Edits to a nanobody against a RelE/ParE family toxin

The target was a type II toxin-antitoxin system RelE/ParE family toxin from Sphaerotilaceae: MRARWTREARAQLKHQVHYLAERNRQAADRLYLDAHAAADLIARHPEFGRPIDPRVREWGIGREKRYLLRYVPKALVVDIVEFWHTAQERSLPA

The starting nanobody, numbered sequentially along its chain, was: EVQLVESGGGVVQPGGSLRLSCVASRILGEDNAHAWYRQTPGNQRDWLATILDDGMKGYADSVKGRFTVSRDNAKNTVYLQMNSLRPEDTALYYCRDYRGDYWGQGTLVTVSS

Co-folded model of the target and the binder:
């Protein structure tokens, strides 16, 4: 089975890698490798990620899981639909 | 950074068994997966087996029923038990940690009469 990154998910990964590279190039290189290794993993084992609804699953990226990858398993491919930093998921006060 | 060291490779007769070990320099961790691959000269690395931190496992069709992957968190070690070995199992065997995408140096398995 193959991973397929949506246009939005690719842009999100690129954004995070570039942002991190301005502070720590070595960490940015590792994030890039982490994200693609995660894509390979969930493509081979779509059931390994945590289900967040009936169609969408989630896999944490990196040693501290500061990034999340969301994907939708399909018949022949796994669509990677979102990639973001976990700090950006915080709920806003009411 | 994680370093992975594979061991347990060697020469074995067809039908024999070997147990490979992959010792990690750090704890294997939660929300992580480890895999075994092998490579023959002139070819890409072939995926064989994966184990998730909760014990969920997956195998390539070519090794299903003959190979078993396992992990021991206390020893920071991932194992590959290989039974009913065949000459086509001759390869360099690699361990992979998916968080950070680390690989070991490989351990050689030769199956010959």
């Amino acid at each position: 089975m193959r991973a397929r990154w949506t246009r939005e998910a690719r842009a999100q990964l690129k954004h995070q890698v570039h942002y991190l590279a301005e502070r720590n190039r070595q960490a940015a290189d590792r994030l890039y490798l982490d994200a693609h290794a995660a894509a390979d993993l969930i493509a081979r084992h779509p059931e390994f990620g945590r289900p967040i609804d009936p169609r969408v699953r989630e896999w944490g990226i990196g040693r501290e899981k500061r990034y999340l990858l969301r994907y939708v398993p399909k018949a022949l491919v796994v669509d990677i639909v979102e990639f973001w930093h976990t700090a950006q998921e915080r709920s806003l006060p009411a | 950074e994680v370093q992975l060291v594979e061991s347990g490779g060697g020469v074995v007769q067809p039908g024999g068994s070997l147990r490979l070990s992959c010792v990690a320099s750090r704890i294997l961790g939660e929300d992580n997966a480890h895999a075994w691959y092998r490579q023959t000269p002139g070819n890409q690395r072939d995926w064989l087996a994966t184990i998730l931190d909760d014990g969920m496992k997956g195998y390539a069709d070519s090794v299903k029923g003959r190979f078993t992957v396992s992990r021991d968190n206390a020893k920071n070690t991932v194992y590959l038990q290989m039974n009913s070995l065949r000459p086509e199992d001759t390869a360099l065997y690699y361990c992979r940690d998916y968080r950070g995408d680390y690989w070991g140096q490989g351990t050689l398995v030769t199956v010959s009469s």

Nothing was measured; all structures and effects on binding are model predictions.

The first mutant, L52D/Y98W/Y102F, greatly reduced predicted binding relative to the starting design, its parent. It could not be placed reliably on the toxin, leaving no new contacts to read. In the parent, CDR2's L52 lay against toxin F48 and W59, while in CDR3, Y98 met toxin A37 and L41, and Y102 met R30. A carboxylate against two aromatic rings is one plausible cost.

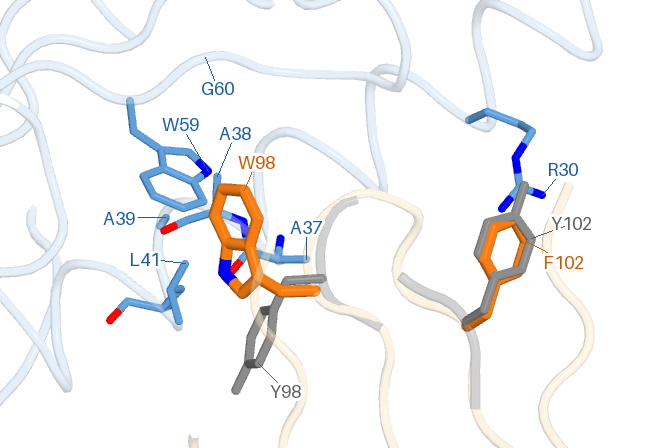
Y98W and Y102F laid onto the parent's pose near toxin R30, A37 and L41, with old side chains gray, new ones orange and toxin residues blue. Here and below, any dashes link polar atoms that lie close in one sampled model; a bond that most other predictions lack is treated as absent in the text.

N32D/A33V/Y98D was strongly disfavored by the calculation, which found no dependable binding mode. In the parent's CDR1, N32 only grazed toxin W59 and R63, and A33 touched L41. Aspartate at 98 would trade a ring's nonpolar contacts for a charge near toxin D40, which may have hurt.

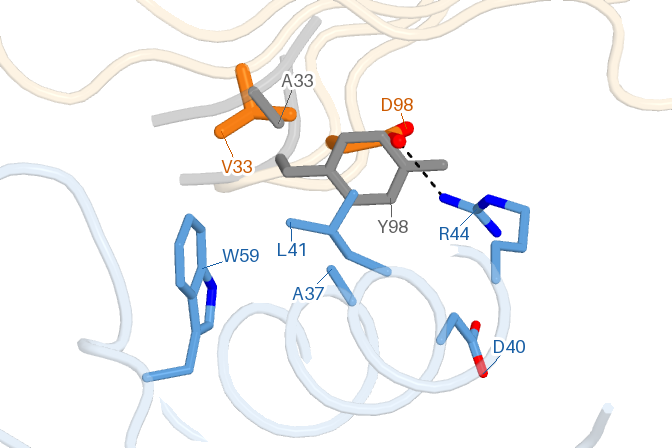
Y98D and A33V with toxin A37, D40 and L41.

T50N/L52V, in CDR2, was predicted to diminish binding sharply, and its placement was uncertain. T50 had hydrogen-bonded to toxin H45 and rested against F48. Asparagine lacks threonine's methyl group and valine is shorter than leucine, so both may have covered F48 less well.

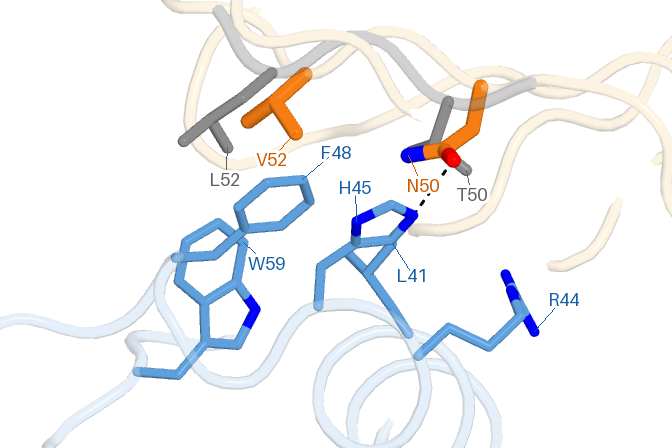
T50N and L52V with toxin H45, F48 and W59.

With N32W/R99Q/G100H, predicted binding fell steeply and no trustworthy complex emerged. In the parent's CDR3, R99 lay along toxin G62 and R63, hydrogen-bonding to the G62 backbone, and G100's backbone bonded to R30 and D34. New rings at 32 and 100 may have crowded the loops.

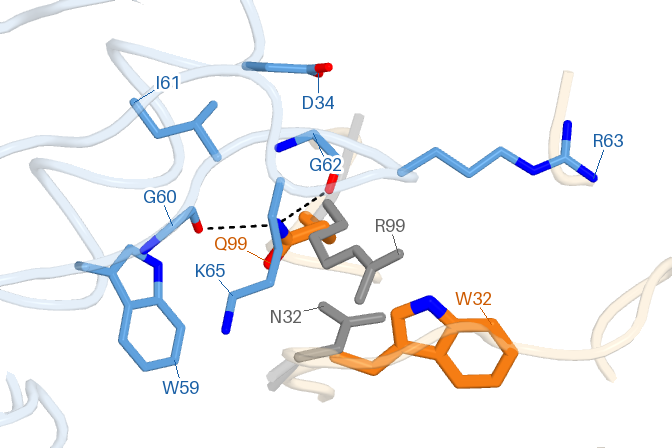
R99Q and N32W with toxin W59, G62 and R63.

L52M/M56R improved predicted binding and became the parent. Methionine at 52 preserved leucine's contacts with toxin F48 and W59. Arginine at 56 still leaned on F48, as methionine had, and added hydrogen bonds to the backbone of toxin E47 and F48. These may have outweighed the loss of binder R99's bond to toxin G62, although neither edit was tried alone.

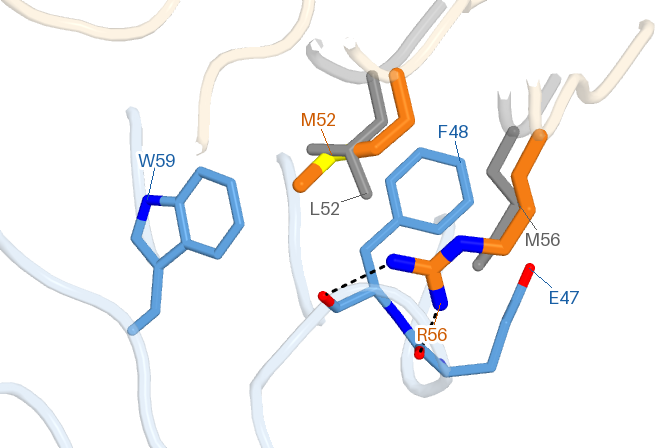
M56R and L52M with toxin E47, F48 and W59.

A33V/K57A/R99W was expected to enhance affinity and was carried forward as the new parent. R99 had bonded to the backbone of toxin G60, but sat close to the like charge of K65. Tryptophan instead spread across toxin D34, A37, A38 and L41, retaining contact with G62 and a backbone bond to R63. V33 still met toxin L41, and A57 brushed F48 where lysine had made no steady contact.

Elsewhere, binder N32 gained a hydrogen bond to toxin R63, and D31 came against R63 while losing its salt bridge to K65. The bonds from binder R56 to toxin E47 and from G100 to R30 also disappeared. Burying the indole and relieving repulsion seem the likeliest benefits, though the three edits were not separated.

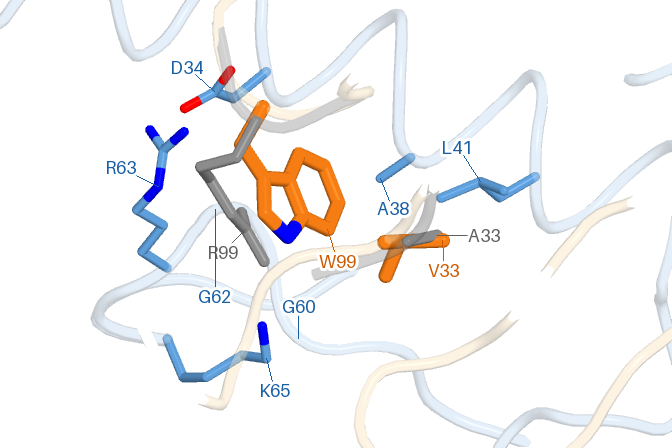
R99W and A33V, with the old binder laid onto the new pose, near toxin D34, A38, L41 and K65.

Predicted binding was much reduced by N32E/R56I. E32 turned the hydrogen bond to toxin R63 into a salt bridge, and binder Y98 gained a bond to toxin D40. Isoleucine still touched toxin F48, but its side chain cannot bond to that residue's backbone as arginine's did, which may have mattered more.

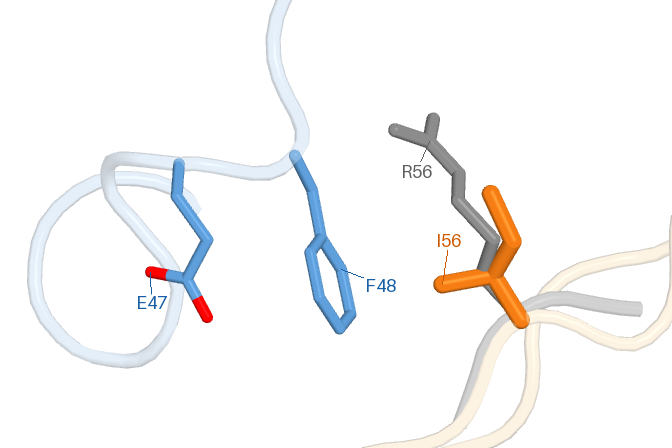
R56I with toxin E47 and F48.

The calculation heavily disfavored R56Y/W99H and gave it no reliable orientation. Tyrosine might not reproduce arginine's bond to the toxin F48 backbone, and the smaller, more polar histidine probably could not span the surface under W99.

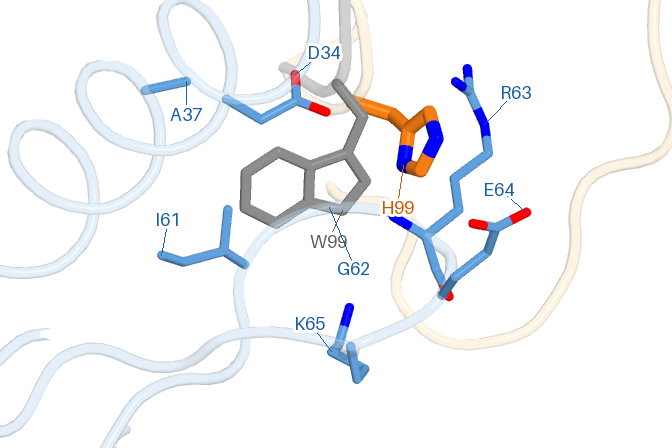
W99H laid onto the parent's pose near toxin D34, A37, G62 and R63.

D97E/G100F, in CDR3, was expected to reduce affinity. Glutamate kept the charge but lost D97's salt bridge to toxin R63, suggesting that length mattered. F100 reached toxin R30 and R63 but gave up glycine's backbone bond to D34, and binder W99 lost its backbone bond to R63.

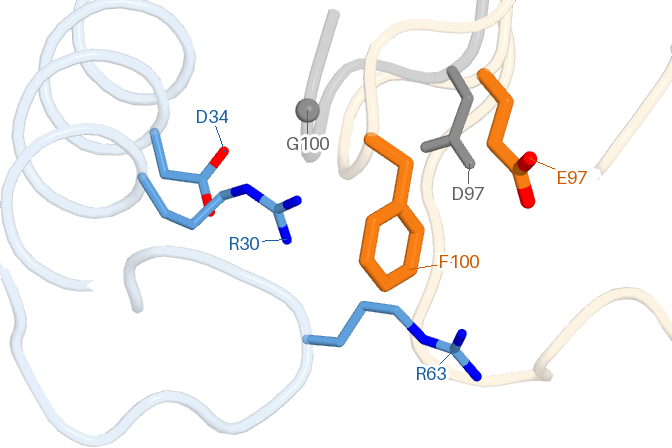
G100F and D97E with toxin R30, D34 and R63.

For N32S/G100Y, predicted binding was reduced. Serine only skimmed toxin R63, losing asparagine's hydrogen bond. Y100 kept the backbone bond to toxin D34 and lay against R30 and R63, and binder Y98 bonded to D40. However, binder D97 and W99 again lost their polar links to R63, so a ring at 100 may disturb the hold on that arginine.

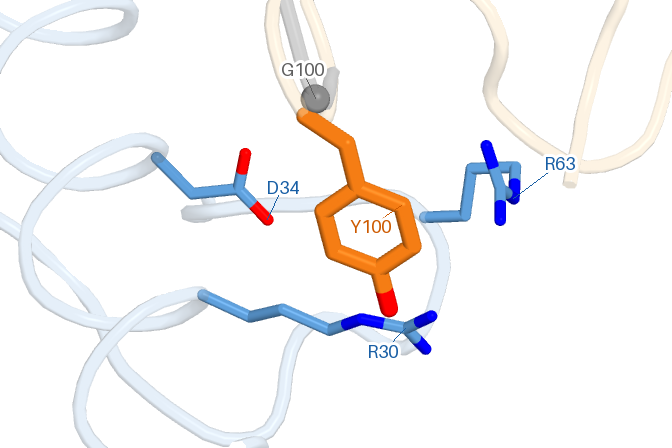
G100Y with toxin R30, D34 and R63.

D31R/M52L/W99Y was predicted to diminish binding greatly. Leucine at 52 made the same contacts as methionine. R31 brought a like charge toward toxin R63 and hardly touched it, though binder E30 now did. Y99 retained only toxin G62 from tryptophan's broad footprint, plausibly a major loss.

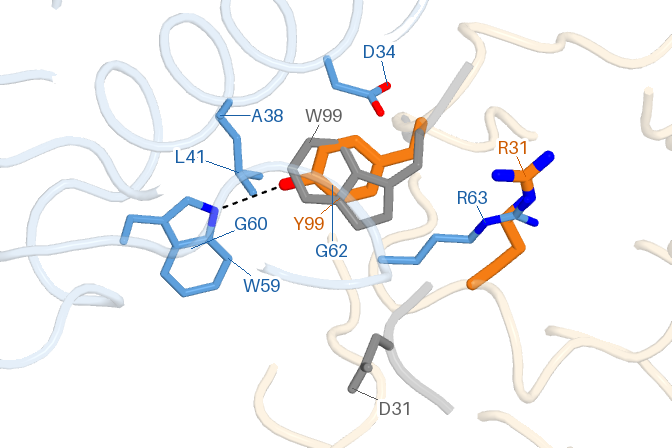
W99Y and D31R with toxin D34, A38, L41, G62 and R63.

N32V/R96I was disfavored by the calculation. Valine could not keep N32's hydrogen bond to toxin R63, and isoleucine in CDR3 lost R96's salt bridge to toxin D40 without finding another partner. Binder Y98 bonded to D40 instead, apparently an insufficient replacement.

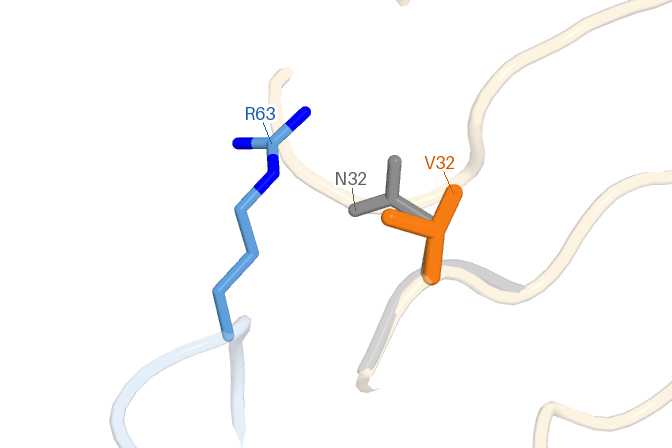
N32V with toxin R63.

A large reduction in affinity was expected for R96M/Y98K. M96 made no steady contact, and K98 took over the salt bridge to toxin D40, still touching L41 but leaving A37. Moving the positive charge to 98 did not appear to make up for losing both the arginine and the aromatic ring.

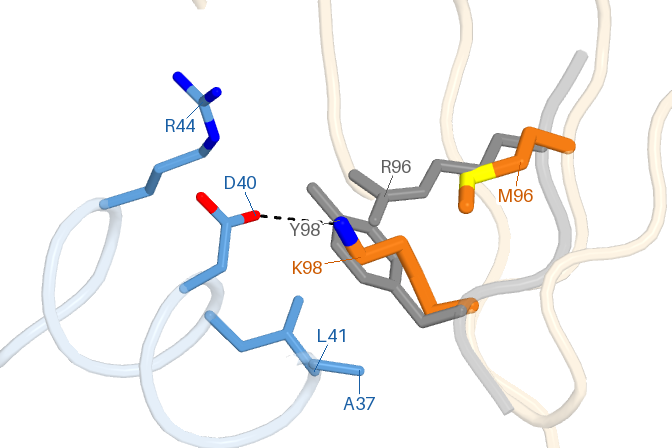
Y98K and R96M with toxin A37, D40 and L41.

V33I/R96S/Y102R cut predicted binding severely. The nanobody shifted, with I33 meeting toxin Y32 instead of L41. S96 lost the salt bridge to toxin D40, and R102 lacked even tyrosine's glancing contact with R63. Binder N32 lost its bond to R63, and W99 came away from toxin D34 and L41. Which edit caused the shift was unclear.

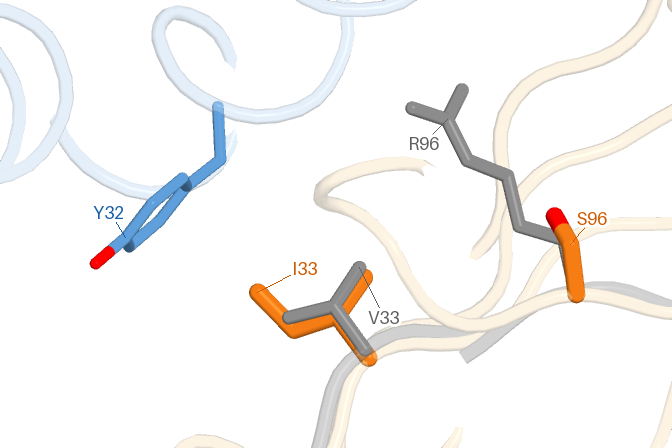
V33I and R96S, with the old binder laid onto the new pose, near toxin Y32.

The CDR2 mutant A57Y/G58Q was strongly disfavored by the calculation. Y57 skirted toxin F48 much as alanine had, and Q58 settled against H45, which glycine had only brushed. The contacts did not explain so large a drop.

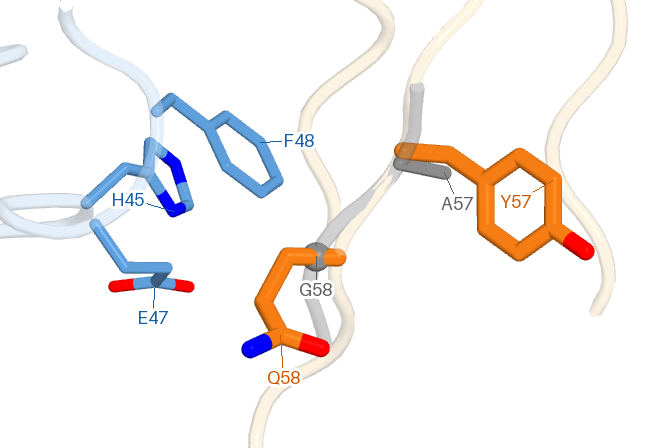
G58Q and A57Y with toxin H45, E47 and F48.

N32F/W99Y greatly reduced predicted binding. F32 lost the hydrogen bond to toxin R63 and made no lasting contact. Y99 stayed by toxin G62 and R63 and bonded to K65, but left D34, A37, A38 and L41, suggesting again that tyrosine could not substitute for the indole. New bonds from binder D31's backbone to R63 and from Y98 to D40 did not rescue it.

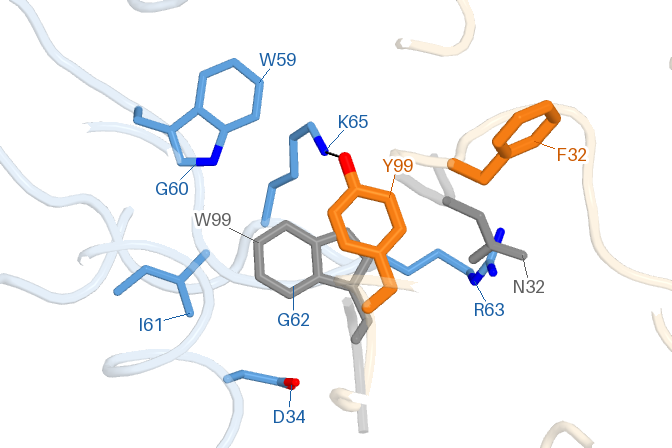
W99Y and N32F with toxin D34, G62, R63 and K65.

D31P/Y98L/W99L was expected to reduce affinity drastically, and its position on the toxin was unresolved. The leucines replaced both rings that had covered toxin A37 and L41, probably with too little surface. Proline may also have distorted CDR1 where D31 had met toxin R63.

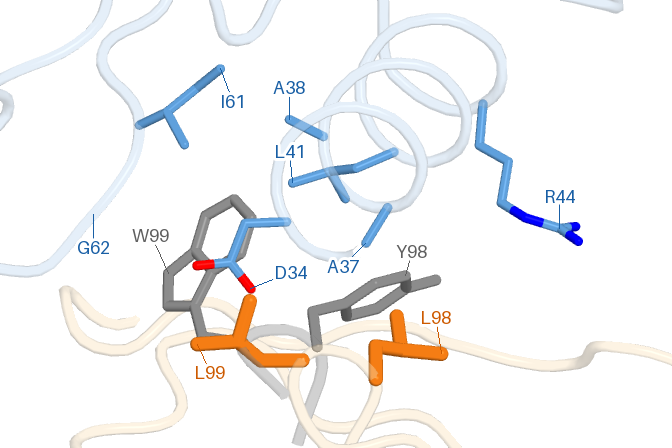
W99L and Y98L with toxin D34, A37, A38 and L41.

The best design carried A33V/L52M/M56R/K57A/R99W. Its predicted binding was much improved over the start, although the interface was modelled with only moderate confidence. Its sequence was: EVQLVESGGGVVQPGGSLRLSCVASRILGEDNVHAWYRQTPGNQRDWLATIMDDGRAGYADSVKGRFTVSRDNAKNTVYLQMNSLRPEDTALYYCRDYWGDYWGQGTLVTVSS

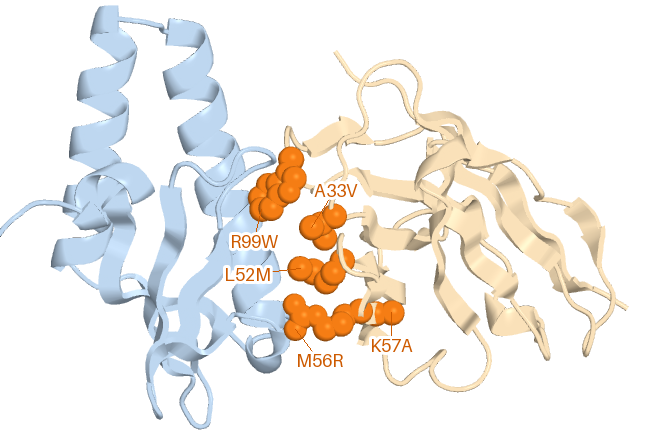
The final complex, with the toxin pale blue, the nanobody pale orange and side chains that differ from the start as orange spheres.

The predictions favored broad nonpolar cover of the toxin's helical face around A37, A38 and L41, supplied by binder W99 and Y98 with V33 alongside. Around toxin R44, H45, F48 and W59, they favored a design with framework W47, a hydrogen-bonding threonine at 50, a nonpolar side chain such as methionine at 52, and an arginine at 56 that reaches the toxin backbone. The favored polar anchors were binder R96 for toxin D40, binder N32 and D97 for toxin R63, with D31 beside them, and the backbone of binder G100 for toxin D34.

The calculations argued against smaller side chains at binder 99, rings at 100, bulk at 57 and 58, and replacing N32, R96 or Y98. An added salt bridge or hydrogen bond was often not enough when existing contacts were lost. Since every mutant combined edits, these preferences for individual positions remain inferences.